# Reading a minibinder interface on YlqD

The target is the YlqD protein from Eubacteriales.

Target sequence: MSNITIFREIMLKQIITEEGKETSRKELREQLVALNNQQIEFEDKKKKTLTEFSLKGADGAQLDRIRQKFDAEASDFHVRRDELRMNMDALEELVVGEEVVIGSVEGPYDLKVGDTLDGAVNAEIILKDGVVVEIRQ

Starting binder: MRSLAGASWPFLYYLLIIMIKLLRAGTPRSRREFDQAIRQLEEGLRDRDGAEARILRRRLREVVREARR

Predicted structure:
């Protein structure tokens, strides 16, 4: 019996599922809520800071400089929110049932006389939400 | 997605899948979003260990390399 052990690359493909999309949707929503809360805290800090300087006698030009500093930082919240919304849109466009290569592993294979080379090197592991559901060899 | 350190593995894999789709779309806007997602996903992987982390890091590097050709 003629054989040789070779090492081959085995593709990992994840199938998009309704469950995986729902879990990801929930996590993106939680990140959006957290971002909105951060913005509320930021706006409260802005109000407190302006009030404190006003009570200490800051004039209008001084308050304007402080306000401008806060407003420049505030633009980051809009950018981050847009990023989250774009990820939410991209998530919804994912097609349930589609296979996407998420990585590969390397494993031994006992190549025997009579095997095709294509059959020996074209192995795939198919996953749903981290669970192996099919092995194609 | 600055707080990806505690994110679940299914979510991180879905972010990778989204990145691959944004790369395939090929628009200037989707490319900027792709670049930002790279940094966020790398941050989420920074302190993670094990086979899943090694697989995802390797795949992320492959995707980034393909994007820059």
């Amino acid at each position: 019996m003629s054989n040789i052990t070779i090492f081959r690359e085995i593709m990992l493909k994840q199938i998009i599922t309704e469950e995986g999309k729902e879990t990801s949707r929930k996590e993106l929503r939680e990140q959006l809520v957290a971002l909105n809360n951060q913005q509320i805290e930021f706006e409260d800090k802005k109000k407190k800071t302006l009030t404190e300087f006003s009570l200490k006698g800051a004039d209008g030009a001084q308050l304007d400089r402080i306000r401008q500093k806060f407003d420049a930082e505030a633009s980051d919240f809009h950018v981050r929110r847009d990023e989250l919304r774009m990820n939410m849109d991209a998530l919804e466009e994912l097609v349930v049932g589609e296979e996407v290569v998420i990585g590969s592993v390397e494993g031994p294979y006992d190549l025997k006389v009579g095997d095709t080379l294509d059959g020996a090197v074209n192995a795939e592991i198919i996953l749903k939400d981290g669970v192996v559901v099919e092995i194609r060899q | 997605m600055r707080s990806l350190a505690g994110a679940s593995w299914p979510f991180l894999y879905y972010l990778l899948i989204i990145m691959i789709k944004l790369l395939r779309a090929g628009t200037p806007r989707s490319r900027r979003e792709f670049d930002q997602a790279i940094r966020q996903l790398e941050e989420g992987l920074r302190d993670r260990d094990g086979a899943e982390a090694r697989i995802l890091r390797r795949r992320l590097r492959e995707v980034v390399r393909e994007a820059r050709r």

All structures and binding outcomes here come from computation, not experiment.

## The target's helices and the binder's N-terminal region

The first step is Q36F in binder helix 2, where the glutamine rests against target E83. The variant is predicted to bind about as strongly as the starting design. The phenylalanine reaches target E83, L84 and N87, but binder S8 loses its hydrogen bond to target E27, so gains and losses may cancel. The start remains the working design.

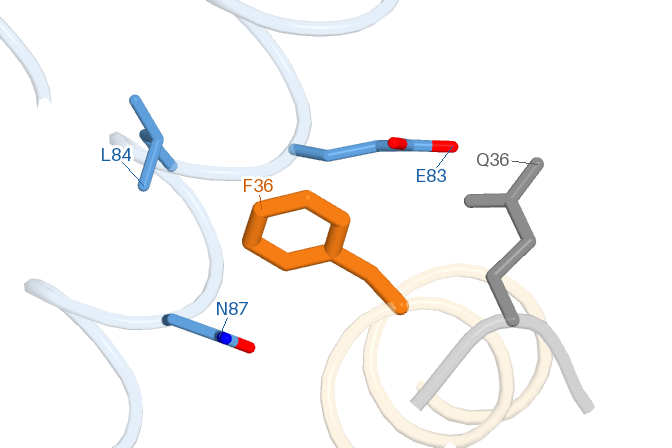
Q36F beside target E83, L84 and N87, with the old side chain gray, the new one orange and target residues blue. Here and below, any dashes link polar atoms that lie close in one sampled model; the description keeps to bonds found in a majority of the models.

Next is Y14E in helix 1. The tyrosine sits among target I16, G20, S24 and L94 and hydrogen bonds to the backbone of target T17. Introducing Y14E sharply decreases predicted affinity, so Y14 stays. The variant cannot be placed reliably on the target. Probably a smaller, charged side chain cannot fill this largely nonpolar site, and burying it means giving up favorable contact with water.

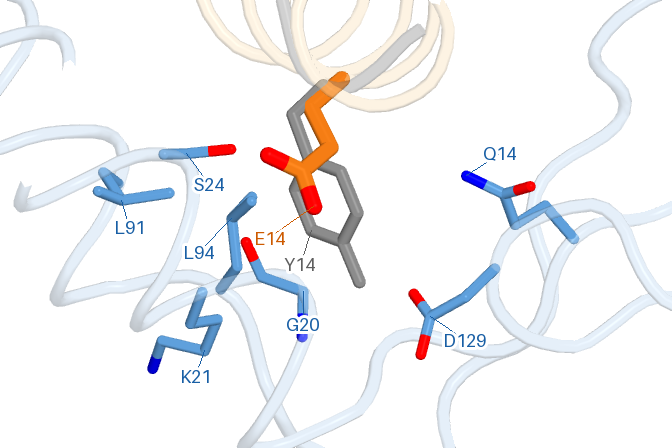
Y14E laid onto the earlier pose, near target G20, K21, S24, L91 and L94.

M1A shortens the binder's first residue, which has no consistent target contact. It appears inconsequential for modelled binding and is not kept. Alanine finds no partner either, suggesting that this side chain matters little.

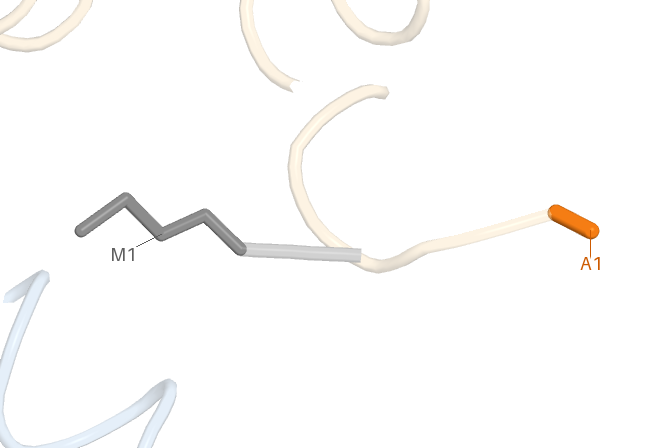
M1A with the old binder laid onto the new pose and no target residue close enough to draw.

L16S replaces a helix 1 leucine that leans on target I102. The variant is expected to bind about as well as the working design, which keeps L16. Serine makes no lasting contact, but binder Y13 and I17 also cover target I102, which may make the leucine dispensable.

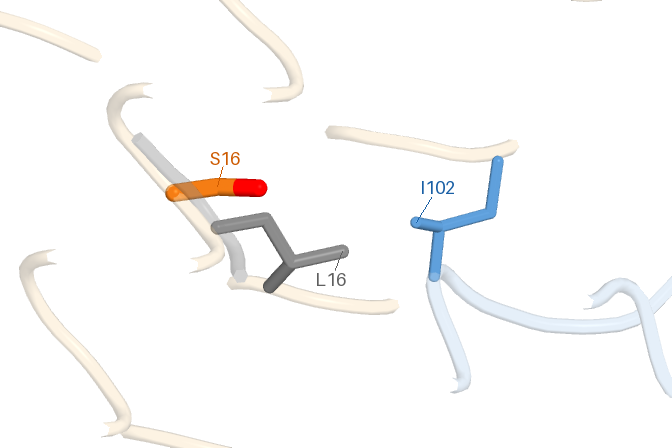
L16S next to target I102.

R2Y changes a loop arginine that only grazes target R80. The mutation leaves predicted affinity essentially unchanged and is set aside. The tyrosine lies against target L35, R80 and L84; perhaps the cost of ordering a flexible end offsets those contacts.

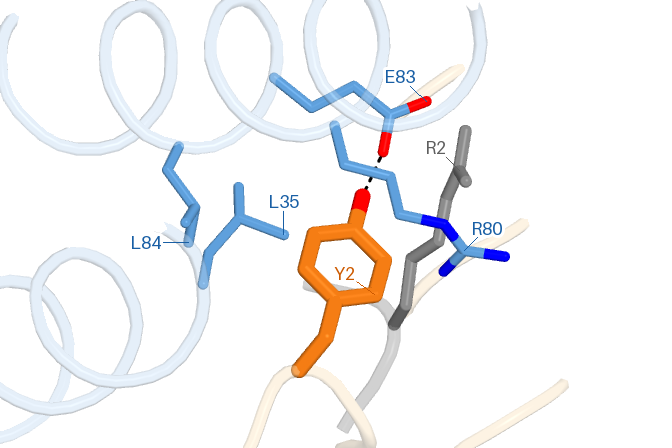
R2Y near target L35, R80, E83 and L84, with the old binder laid onto the new pose.

## The target's strands and the rim of the interface

This step combines I17Y and R58A. Binder I17 nestles against target L94, V100 and I102, while R58 in helix 3 forms a salt bridge with target E9. The pair appears highly detrimental to predicted binding, and neither is kept. No dependable bound structure emerges. Crowding by the ring, loss of the charge pair, or both could be responsible, and this step cannot separate them.

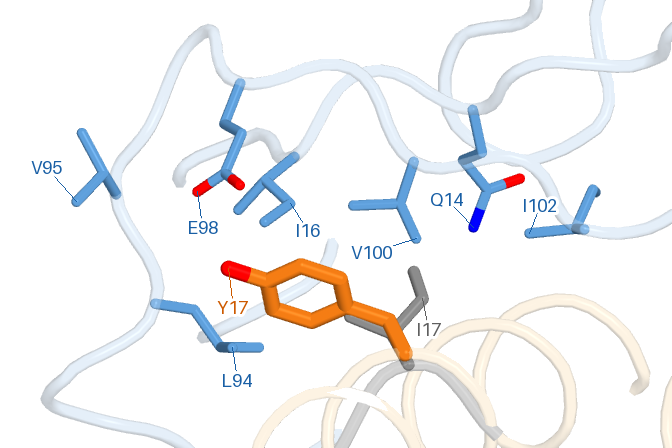
I17Y laid onto the earlier pose, among target Q14, I16, L94, V100 and I102.

P10T alters a helix 1 proline that just brushes target S24. The variant is predicted to bind more strongly and becomes the working design. Threonine settles against target G20 and T23, while binder I17 picks up target I16 and the N-terminal loop gains contacts. A closer local fit is a plausible reason, perhaps helped by lifting proline's backbone constraint.

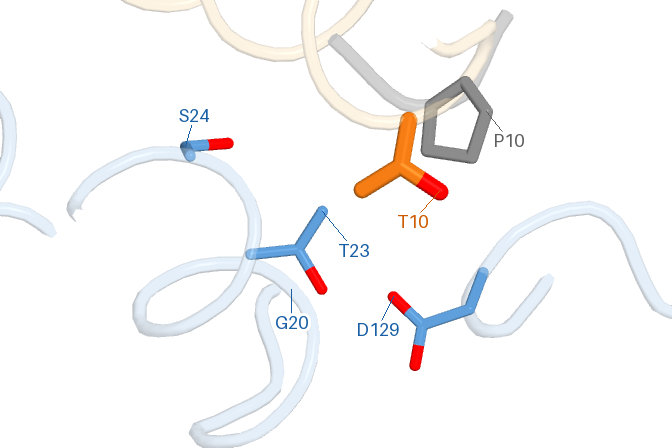
P10T with target G20, T23, S24 and D129.

R59Q removes the charge from a helix 3 residue lying across target I102 and G103. Introducing it leaves computed affinity about where it was, so R59 stays. Glutamine still touches target I102, suggesting that a flexible polar side chain can serve here without a positive charge.

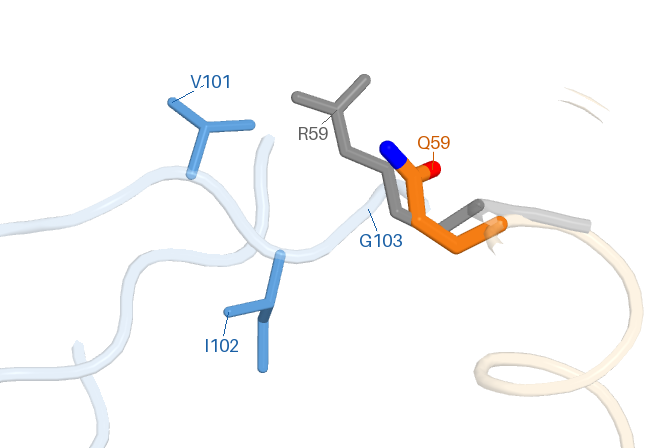
R59Q alongside target V101, I102 and G103.

L4D puts an acid in the N-terminal loop, where leucine makes only glancing contact with target Q31. It appears detrimental to modelled binding and is dropped. Aspartate has no stable partner, and binder M1 loses its backbone hydrogen bond to target Q38 and its contacts with target R80 and L84. The leucine may therefore help indirectly by positioning the loop.

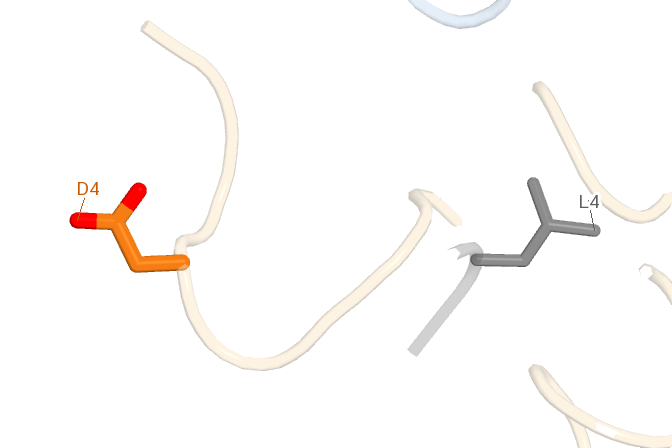
L4D with the old binder laid onto the new pose and no target residue within drawing range.

Q36F returns, now alongside T10, with the glutamine only skimming target D76, V79 and R80. The variant is predicted to bind about as strongly as the working design, so Q36 remains. The ring again meets target E83, L84 and N87. Some contacts form elsewhere, but binder I18 and L22 let go of target N87 and M86, respectively, which looks like another even trade.

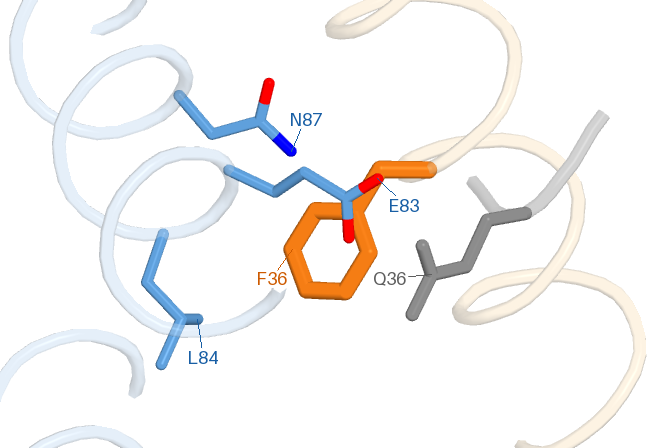
Q36F near target E83, L84 and N87, with the old binder laid onto the new pose.

R58Y replaces an arginine that now hydrogen bonds to the backbone of target S104. The mutation leaves predicted affinity about the same and is not carried forward. Tyrosine makes no persistent contact, so that hydrogen bond probably contributes little.

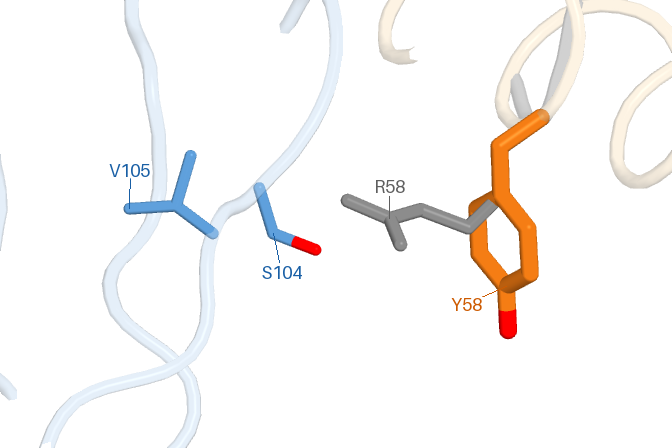
R58Y beside target S104 and V105.

R59I revisits the arginine covering target I102 and G103. It appears harmful to computed binding, and R59 is retained. Isoleucine touches only target G103, and binder I55 loses target L12, although some other contacts form. Since glutamine is tolerated, charge loss alone is an unlikely cause. A short, branched, nonpolar side chain may simply suit this stretch of strand less than a longer, polar one.

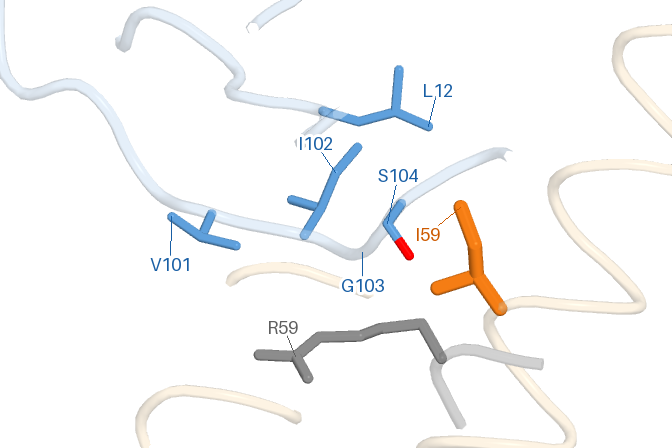
R59I with target L12, V101, I102, G103 and S104.

## Binder helix 2 and the surrounding contacts

I38Q and Q40M arrive together in helix 2, where neither original residue consistently touches the target. The variant is predicted to bind more strongly, and both mutations enter the working design. Binder Q38 remains out of contact, whereas M40 reaches target L28 and L84. Binder L16, I17 and I20 also gain contacts on the target's strands. A flexible, nonpolar methionine between leucines is an appealing explanation, but neither mutation is tested alone, so the credit belongs to the pair.

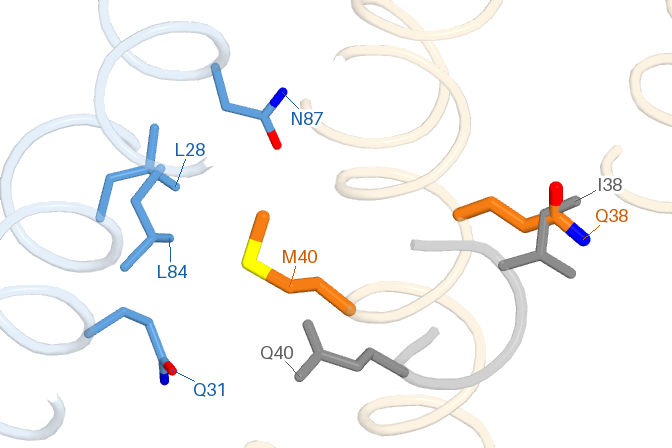
Q40M and I38Q, with target L28, Q31, L84 and N87.

S3K lengthens a loop residue that scarcely reaches target Q31. Introducing it leaves expected affinity unchanged, and S3 stays. Lysine makes the same marginal contact, so its charge apparently finds no use.

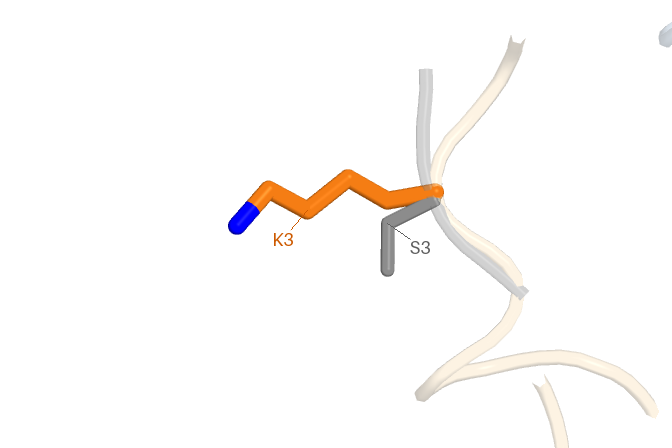
S3K, with no target residue near enough to be shown.

I55R changes a helix 3 isoleucine seated against target L12 and V105. It appears neutral for predicted binding and is not adopted. Arginine keeps target V105 but loses L12, while binder R32 gains target M86. The arginine's hydrocarbon stem may partly stand in for isoleucine.

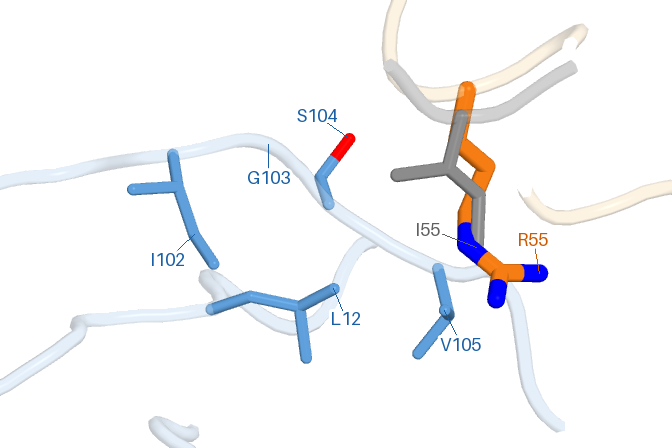
I55R near target L12, I102, G103, S104 and V105.

I17Y now comes alone, with the isoleucine contacting target Q14, I16, L94, V100 and I102. The variant is modelled to bind about as strongly as the working design, which keeps I17. Tyrosine preserves the nonpolar contacts and hydrogen bonds to target Q14, so the site seems able to hold a ring. The earlier loss with I17Y and R58A could reflect the alanine, the combination or the different background; the tolerance of R58Y argues against blaming the missing arginine alone.

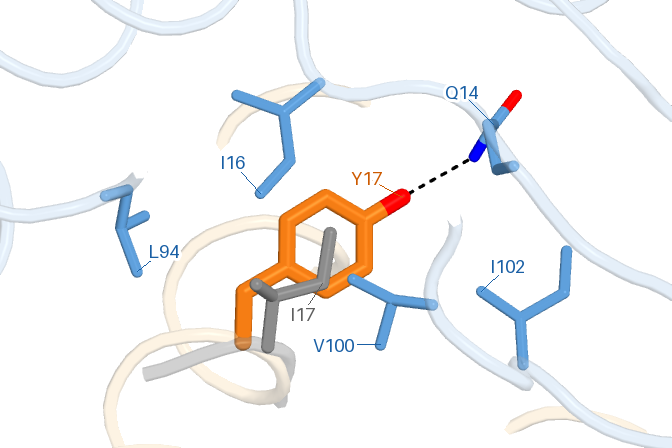
I17Y among target Q14, I16, L94, V100 and I102.

E33A trims a helix 2 glutamate that touches target M86 and makes a backbone hydrogen bond with target N87. Introducing E33A increases predicted affinity, and it joins the working design. Alanine keeps both interactions. Binder I18 gains target N87, and binder K21 exchanges its salt bridge to target E98 for contacts with target A90 and E93. Removing an acid near target D82 and E83 may ease repulsion, and a small, helix-favoring residue may let the surfaces settle together.

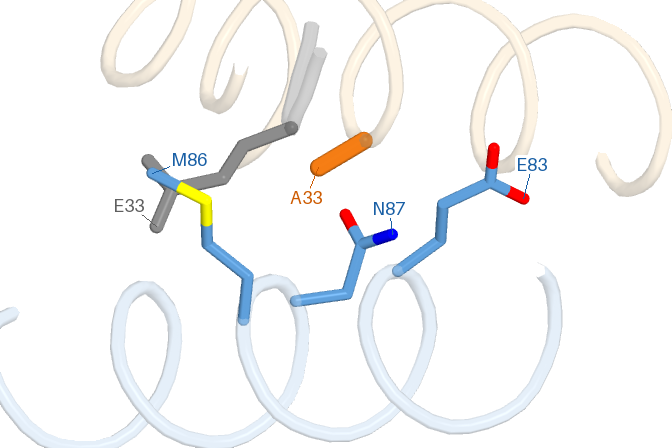
E33A beside target E83, M86 and N87.

## The interface as a whole

The best design carries P10T, E33A, I38Q and Q40M, and is predicted to bind far more strongly than the start.

Final binder: MRSLAGASWTFLYYLLIIMIKLLRAGTPRSRRAFDQAQRMLEEGLRDRDGAEARILRRRLREVVREARR

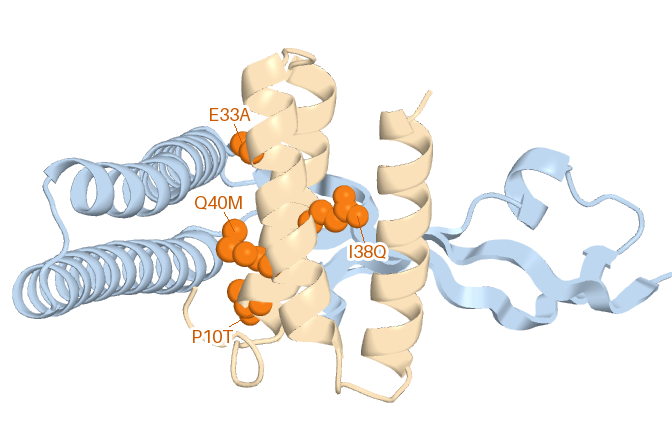
The final complex, with the target pale blue, the binder pale orange and side chains that differ from the start as orange spheres.

The predictions favor a nonpolar, aromatic face on binder helix 1. Y14 has the clearest support, fitting against target I16, G20, S24 and L94 while bonding to the T17 backbone. Binder position 17 accepts isoleucine or tyrosine against target L94, V100 and I102, and threonine is preferred to proline at position 10. Binder F11, Y13 and I18 extend this face, though they are never varied.

On helix 2, the models favor a small residue at 33 against target M86, and methionine at 40, near target L28, together with glutamine at 38. Binder R29, R32 and R39 pair with the acidic target residues D82 and E83. On helix 3, a long polar side chain at 59 suits the target's strand.

The changes to avoid, by these predictions, are acids at binder positions 4, 14 and 33, isoleucine at 59, and I17Y combined with R58A. Extra aromatic rings at 2 or 36 add contacts without improving predicted binding.